Substitutions in a minibinder against a DUF2291 protein

The starting design is a 63-residue minibinder that rests its first and third helices against a mostly helical surface of its target, a DUF2291 domain-containing protein from Neisseriaceae.

Target: MRKLLCGVLIALGLAACGKQEQQAPAVSEPASEAQVQSSYCPPPLGMTAETLLENIDAGLKSTGASARVINKEIVQNECGHDVMMVTDFGGVIIKIDDNQNVLSLAAGYEMTGNTVKDVAHALPAIQVMTSPYGRAKLGELAIGQDLLKALPEVLNAAARQQGEATQDIIRDGYKYSITVENRNVAFVVRKAE

Starting design: MPADRYPNANEWFEAFLEYFESGEGIDVEEVRRDIDEAAEFFRDDPSGPMIIEMARFLLKQAA

A model of the two together, with the target as the first chain:
């Protein structure tokens, strides 16, 4: 549960998990980020939090999977607030500004090493990630097909690269990132550029 | 989607998704057989097992 939230937080660039992955190594903060600016808030995606949450709920229900929201926390920050949800498959984080605009969406899960179980977690995560497009099933959307095709590629790349890999997809003004870090898989969408 | 027409599991999966996207008139038994054949054909493809499980899950949701 906590590890799933940590995996999604890392994908969002928030490394505040409080565990072994979070131990403040001498290089926990990149020099370039400390050099350039203070806080960075992603630009708005173009929809309200209410609309995105409705699309997430409808999309998850359409899968028929165990995609219940088990816990929800709201965390205030310099960009507005994050809604952090723990689900049966993994974690979901929505970054929202003070005007209720969605800034980014992330979903992730922890791999178990069992292909059937891992796919059963990956599919609802991808369904969440297609929610900026509405409520259609992930297989009916070009972005859903893009994410389905990319996931095996990123996992294979991670296996070759010490368990870490990322792949970006740009479509319709969105930038999707798929990141694998050890056993954590995270999808993030932000406005492109 | 005959497995032997595709050089790897990824390209087979693209064809599966295209067929599956149509949504109407899917012959579930025929598609399940195609998936079973692809599972054997691509068993040594590193992406094969995962792609096959994704295809099975999508078919089950459509049925």
């Amino acid at each position: 549960m906590r590890k799933l939230l940590c995996g999604v937080l890392i994908a969002l660039g928030l490394a505040a998990c409080g565990k072994q992955e979070q131990q403040a190594p001498a290089v926990s903060e990149p020099a370039s980020e400390a050099q350039v600016q203070s806080s960075y808030c992603p630009p708005p995606l173009g929809m309200t939090a209410e609309t995105l949450l409705e699309n997430i709920d409808a999309g998850l229900k359409s899968t028929g999977a165990s995609a219940r929201v088990i816990n929800k926390e709201i965390v205030q920050n310099e960009c507005g607030h994050d809604v952090m949800m723990v689900t049966d498959f993994g974690g979901v984080i929505i970054k929202i500004d003070d005007n209720q605009n969605v800034l980014s969406l992330a979903a992730g899960y922890e791999m178990t090493g069992n292909t059937v179980k891992d796919v059963a977690h990956a599919l609802p995560a991808i369904q969440v990630m297609t929610s900026p497009y509405g409520r259609a099933k992930l297989g009916e959307l070009a972005i859903g097909q893009d994410l389905l095709k990319a996931l095996p590629e990123v996992l294979n790349a991670a296996a070759r690269q010490q368990g870490e890999a990322t792949q970006d997809i740009i479509r319709d003004g969105y930038k999707y990132s798929i990141t694998v870090e050890n056993r954590n898989v995270a999808f993030v969408v932000r406005k492109a550029e | 989607m005959p497995a032997d027409r595709y050089p790897n599991a990824n390209e087979w999966f693209e064809a599966f998704l295209e067929y599956f996207e149509s949504g109407e008139g899917i012959d579930v038994e025929e598609v399940r057989r195609d998936i079973d054949e692809a599972a054997e054909f691509f068993r040594d493809d590193p992406s094969g097992p995962m792609i096959i499980e994704m295809a099975r899950f999508l078919l089950k949701q459509a049925a």

From binder helix 1, Phe13, Glu14 and Leu17 lie against the target's Gln145, Leu148 and Lys149. From helix 3, Met50, Ile51, Glu53, Met54 and Phe57 cover a largely nonpolar patch including target Val116, Val119, Leu123 and Pro152. Binder Ser47 and Gln61 flank this patch, hydrogen bonding to target Asn156 and the backbone of Thr63, respectively.

All structures and changes in binding described here are computed, with none measured. Each variant is compared with the parent, the best design up to that point. Substitutions are always in the binder.

Q: What happens when Leu17, in helix 1, is changed to Gly?

A: The variant is disfavored by the calculation. Leu17 packs against target Gln145 and Lys149, whereas with Gly the binder has no reliable placement. Removing the side chain probably empties a useful contact, and Gly may also loosen the helix.

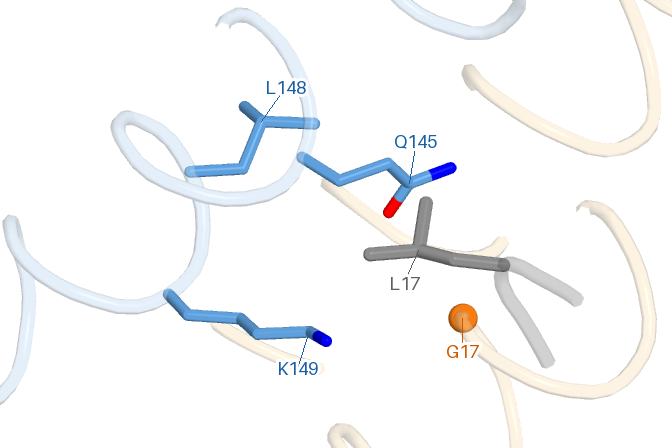
Leu17 to Gly beside target Gln145, Leu148 and Lys149, with the old side chain in gray, the new residue in orange and the target's residues in blue. In every panel, a dashed line is a polar contact in that particular model; the text counts only contacts that most of the models share.

Q: How does Met50 to Arg, in helix 3, fare?

A: The calculation disfavors it. Met50 sits among target Val119, Leu151, Pro152 and Leu155, and the Arg variant's position is uncertain. These nonpolar neighbors likely offer a charged group nothing to replace the water it gives up.

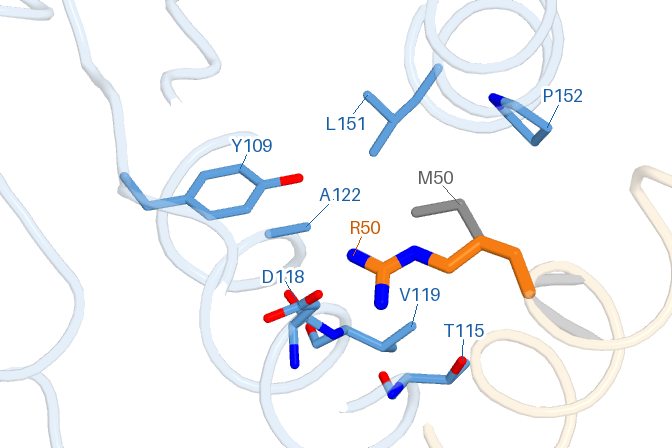
Met50 to Arg, overlaid on the parent's pose, near target Val119, Leu151 and Pro152.

Q: What about Met54 to Ala, one turn further along?

A: This substitution is disfavored. Met54 spans target Val119 and Pro152, but no dependable complex emerges with Ala, whose methyl group is presumably too short to bridge them.

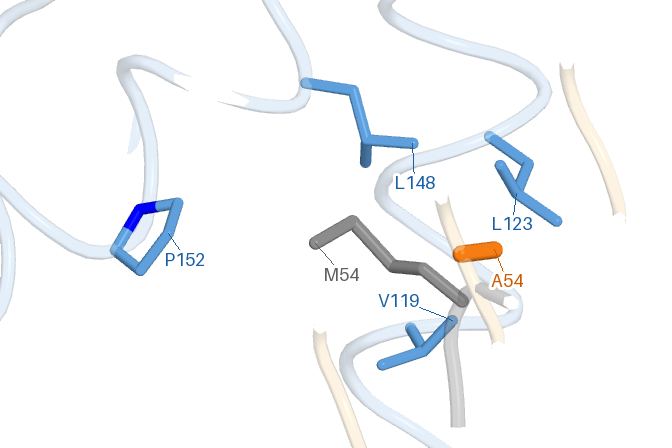
Met54 to Ala with target Val119, Leu123, Leu148 and Pro152.

Q: What follows from Glu53 to Arg, in helix 3?

A: The calculation prefers the parent. Glu53 lies against target Thr115, Val116 and Val119, while the Arg variant cannot be placed with confidence. Glu has no salt bridge here to lose, so its size and shape may matter.

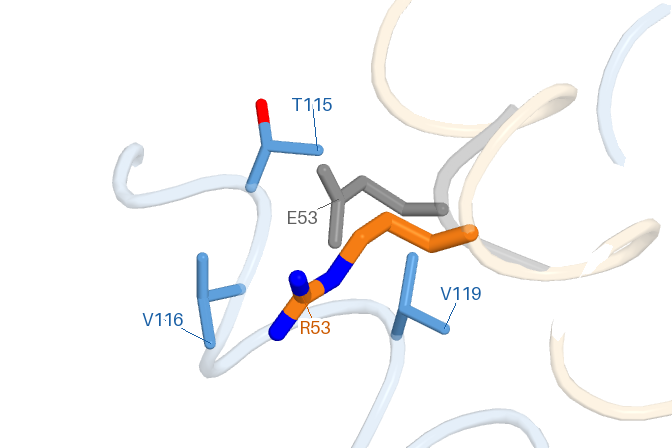
Glu53 to Arg with target Thr115, Val116 and Val119.

Q: How does Glu21 to Gly, in helix 1, compare?

A: It is strongly favored by the calculation and becomes the parent. Glu21 only grazes target Gln145, and Gly just brushes Gln145 and Gly139. Elsewhere, binder Met54 gains target Leu123 while Met50 loses Val119. Since Gly contributes little contact itself, removing the side chain may let the binder settle better.

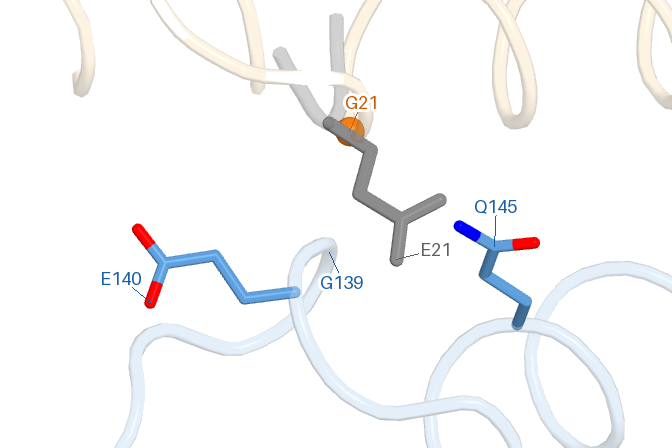
Glu21 to Gly near target Gly139, Glu140 and Gln145.

Q: What is the combined effect of Leu17 to Arg, Met50 to Glu and Ile51 to Thr?

A: The trio is heavily disfavored. In the parent, Leu17 packs against target Gln145, Leu148 and Lys149, Met50 against Leu151, Pro152 and Leu155, and Ile51 against Pro152. The variant has no trustworthy pose. Making three nonpolar contacts charged or polar is a plausible cause, though their shares cannot be separated.

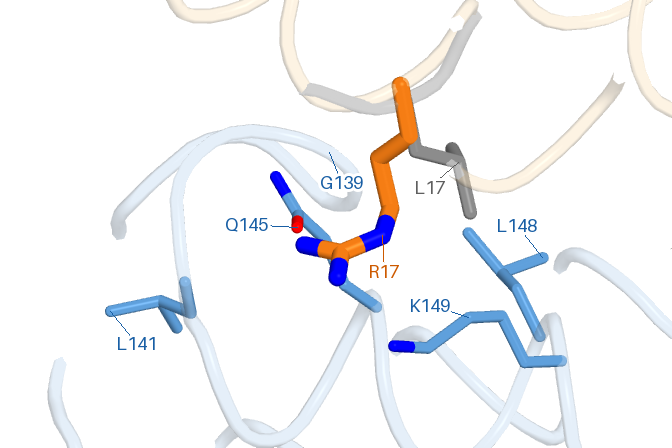
Leu17 to Arg, overlaid on the parent's pose, near target Gln145, Leu148 and Lys149.

Q: What does Glu53 to Asp do?

A: The calculation disfavors it by a wide margin. Glu's packing on target Thr115, Val116 and Val119 gives way to an uncertain arrangement. Asp keeps the charge but is one carbon shorter, suggesting that reach matters. It is also a poorer helix former.

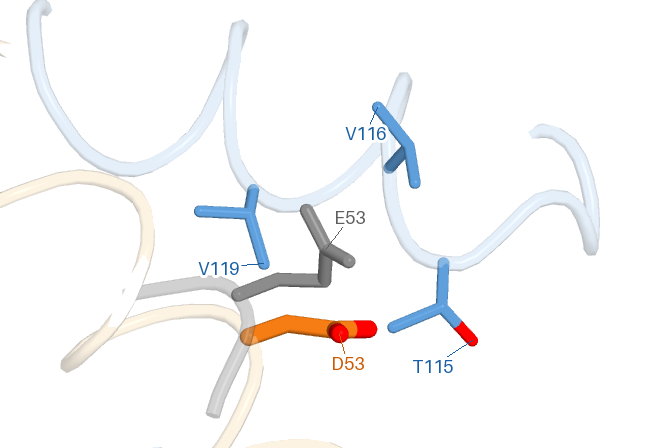
Glu53 to Asp with target Thr115, Val116 and Val119.

Q: And Glu14 to Lys, in helix 1?

A: This variant is strongly disfavored. In the current parent, Glu14 both packs against target Lys149 and forms a salt bridge with it. With Lys, the binder finds no convincing position, perhaps because two positive charges would face each other.

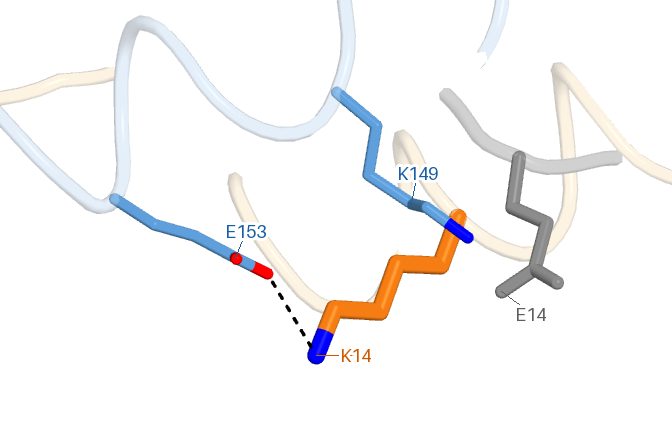
Glu14 to Lys near target Lys149 and Glu153.

Q: How is Met54 to Leu judged?

A: It is sharply disfavored by the calculation. Met touches target Val119, Leu123 and Pro152. Leu keeps the first two but loses Pro152, although binder Leu58 picks up target Leu148. Together with the Ala result, this suggests that the site needs the long, flexible reach of Met.

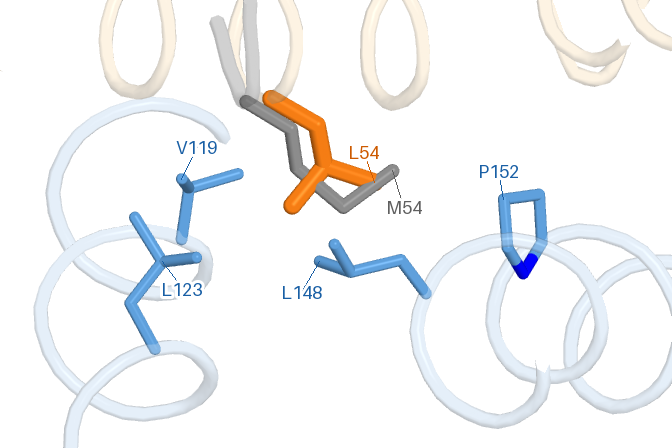
Met54 to Leu with target Val119, Leu123, Leu148 and Pro152.

Q: What comes of Phe13 to His, Pro46 to Gly and Glu53 to Met together?

A: The calculation strongly disfavors the set. In the parent, Phe13 rests on target Leu148, the loop residue Pro46 skims Asn156, and Glu53 meets Thr115, Val116 and Val119. The variant's placement is unresolved. A more polar ring, a looser loop or an altered fit at position 53 could each contribute.

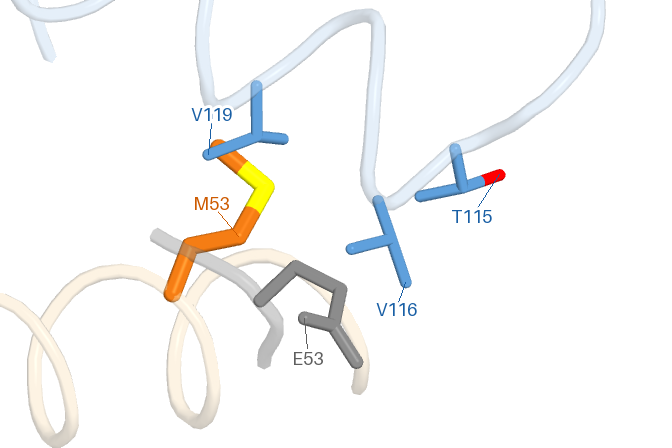
Glu53 to Met, overlaid on the parent's pose, with target Thr115, Val116 and Val119.

Q: What results from Asn10 to Gln, in helix 1?

A: The substitution is favored and is carried forward. Asn hardly reaches target Pro152 and Glu153. One carbon longer, Gln hydrogen bonds to the backbone of Lys149 and packs against Glu153, which probably explains the gain. Binder Phe57 also gains target Thr63, and Leu58 gains Leu148. The improvement comes even though binder Glu14 loses its salt bridge and sits near the like-charged Glu153.

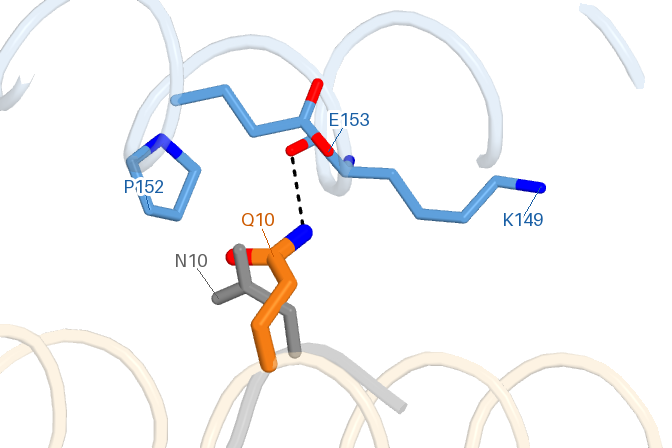
Asn10 to Gln with target Lys149, Pro152 and Glu153.

Q: How do Glu14 to Asp, Phe20 to Ile and Phe57 to Met fare together?

A: The calculation favors them, and all three enter the parent. Asp14 stays against target Lys149 without Glu's close approach to Glu153. Position 20, in helix 1, has no consistent target contact either way. Met57 keeps target Leu123 and trades Thr63 for Val119 and Ala120. Binder Gln61 gains packing on Thr63, while Glu53 loses Thr115. Reduced repulsion and better nonpolar packing are both plausible, but no single substitution can be credited.

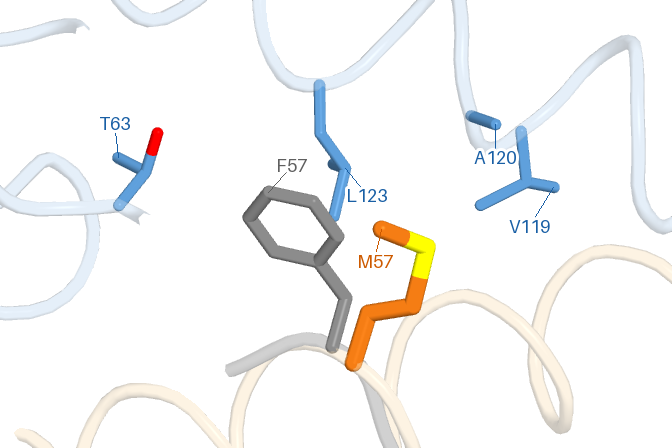
Phe57 to Met with target Thr63, Val119, Ala120 and Leu123.

Q: Where does Glu53 to Tyr stand?

A: It is disfavored. Tyr keeps Glu's contacts with target Val116 and Val119 and adds Thr115, but binder Met57 loses Val119 and Ala120. The ring may gain its contact at a neighbor's expense, again pointing to a site sensitive to size and shape.

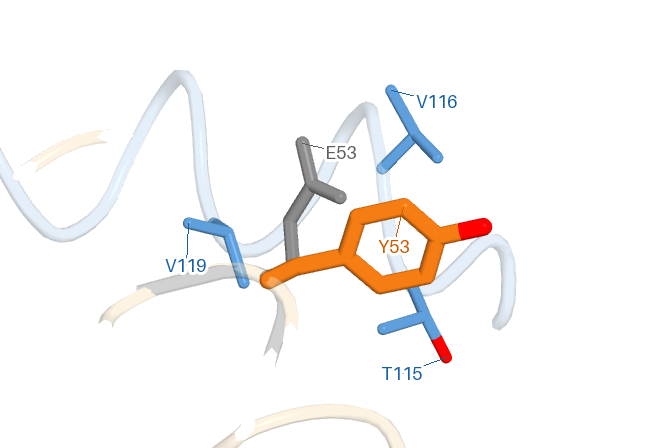
Glu53 to Tyr with target Thr115, Val116 and Val119.

Q: What is the effect of Gly21 to Leu?

A: The variant is disfavored by the calculation. Where Gly lightly touches target Gly139 and Gln145, Leu packs against Gly139. However, binder Leu17 loses both its packing and its backbone hydrogen bond with Gln145, and Gln61 loses a backbone hydrogen bond with target Lys137. Like the original Glu, Leu may hinder close seating.

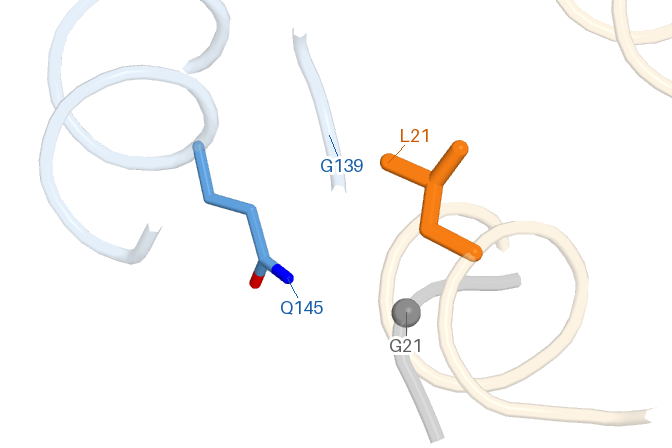
Gly21 to Leu near target Gly139 and Gln145.

Q: How does Met50 to Ile turn out?

A: The calculation rates it about level with the parent, which is retained. Ile keeps target Pro152 and exchanges Leu151 and Leu155 for Val119. Given the Arg result, nonpolar character seems to matter more here than exact shape.

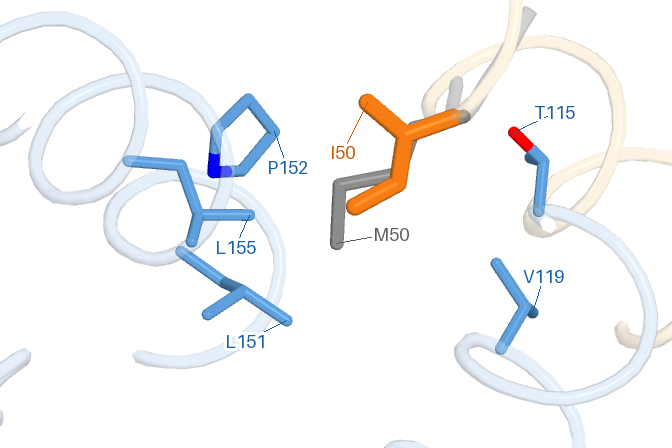
Met50 to Ile with target Val119, Leu151, Pro152 and Leu155.

The best design overall carries Asn10 to Gln, Glu14 to Asp, Phe20 to Ile, Glu21 to Gly and Phe57 to Met. The calculation strongly favors it over the start and models its interface with confidence.

Final design: MPADRYPNAQEWFDAFLEYIGSGEGIDVEEVRRDIDEAAEFFRDDPSGPMIIEMARMLLKQAA

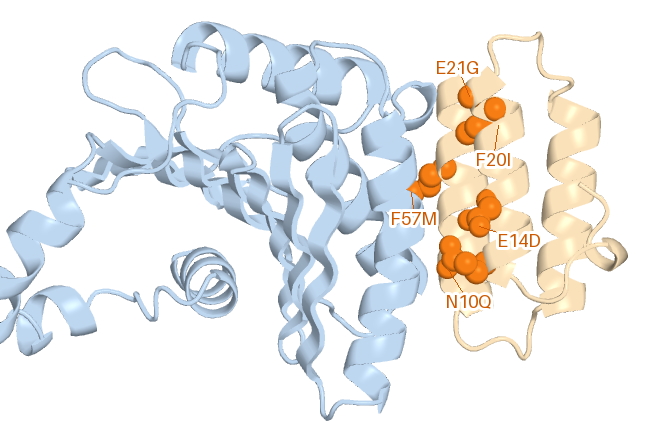
The whole final complex, with the target in pale blue, the binder in pale orange and the side chains that differ from the start as orange spheres.

For this target, the predictions favor a nonpolar core on binder helix 3: Met54 spanning target Val119, Leu123 and Pro152, Met or Ile at position 50, and Glu53 lying along Val116 and Val119. Binder Ile51, Met57 and Leu58 extend this core, with Ser47 and Gln61 hydrogen bonding at its ends, though none of these is tested alone.

On helix 1, they favor Leu17 against target Gln145, Leu148 and Lys149, Gln10 reaching the Lys149 backbone, an acidic residue at position 14, and Gly at position 21. They weigh against positive charge at positions 14 and 50, Gly at 17, Glu or Leu at 21, Ala or Leu at 54, and Arg, Asp or Tyr at 53.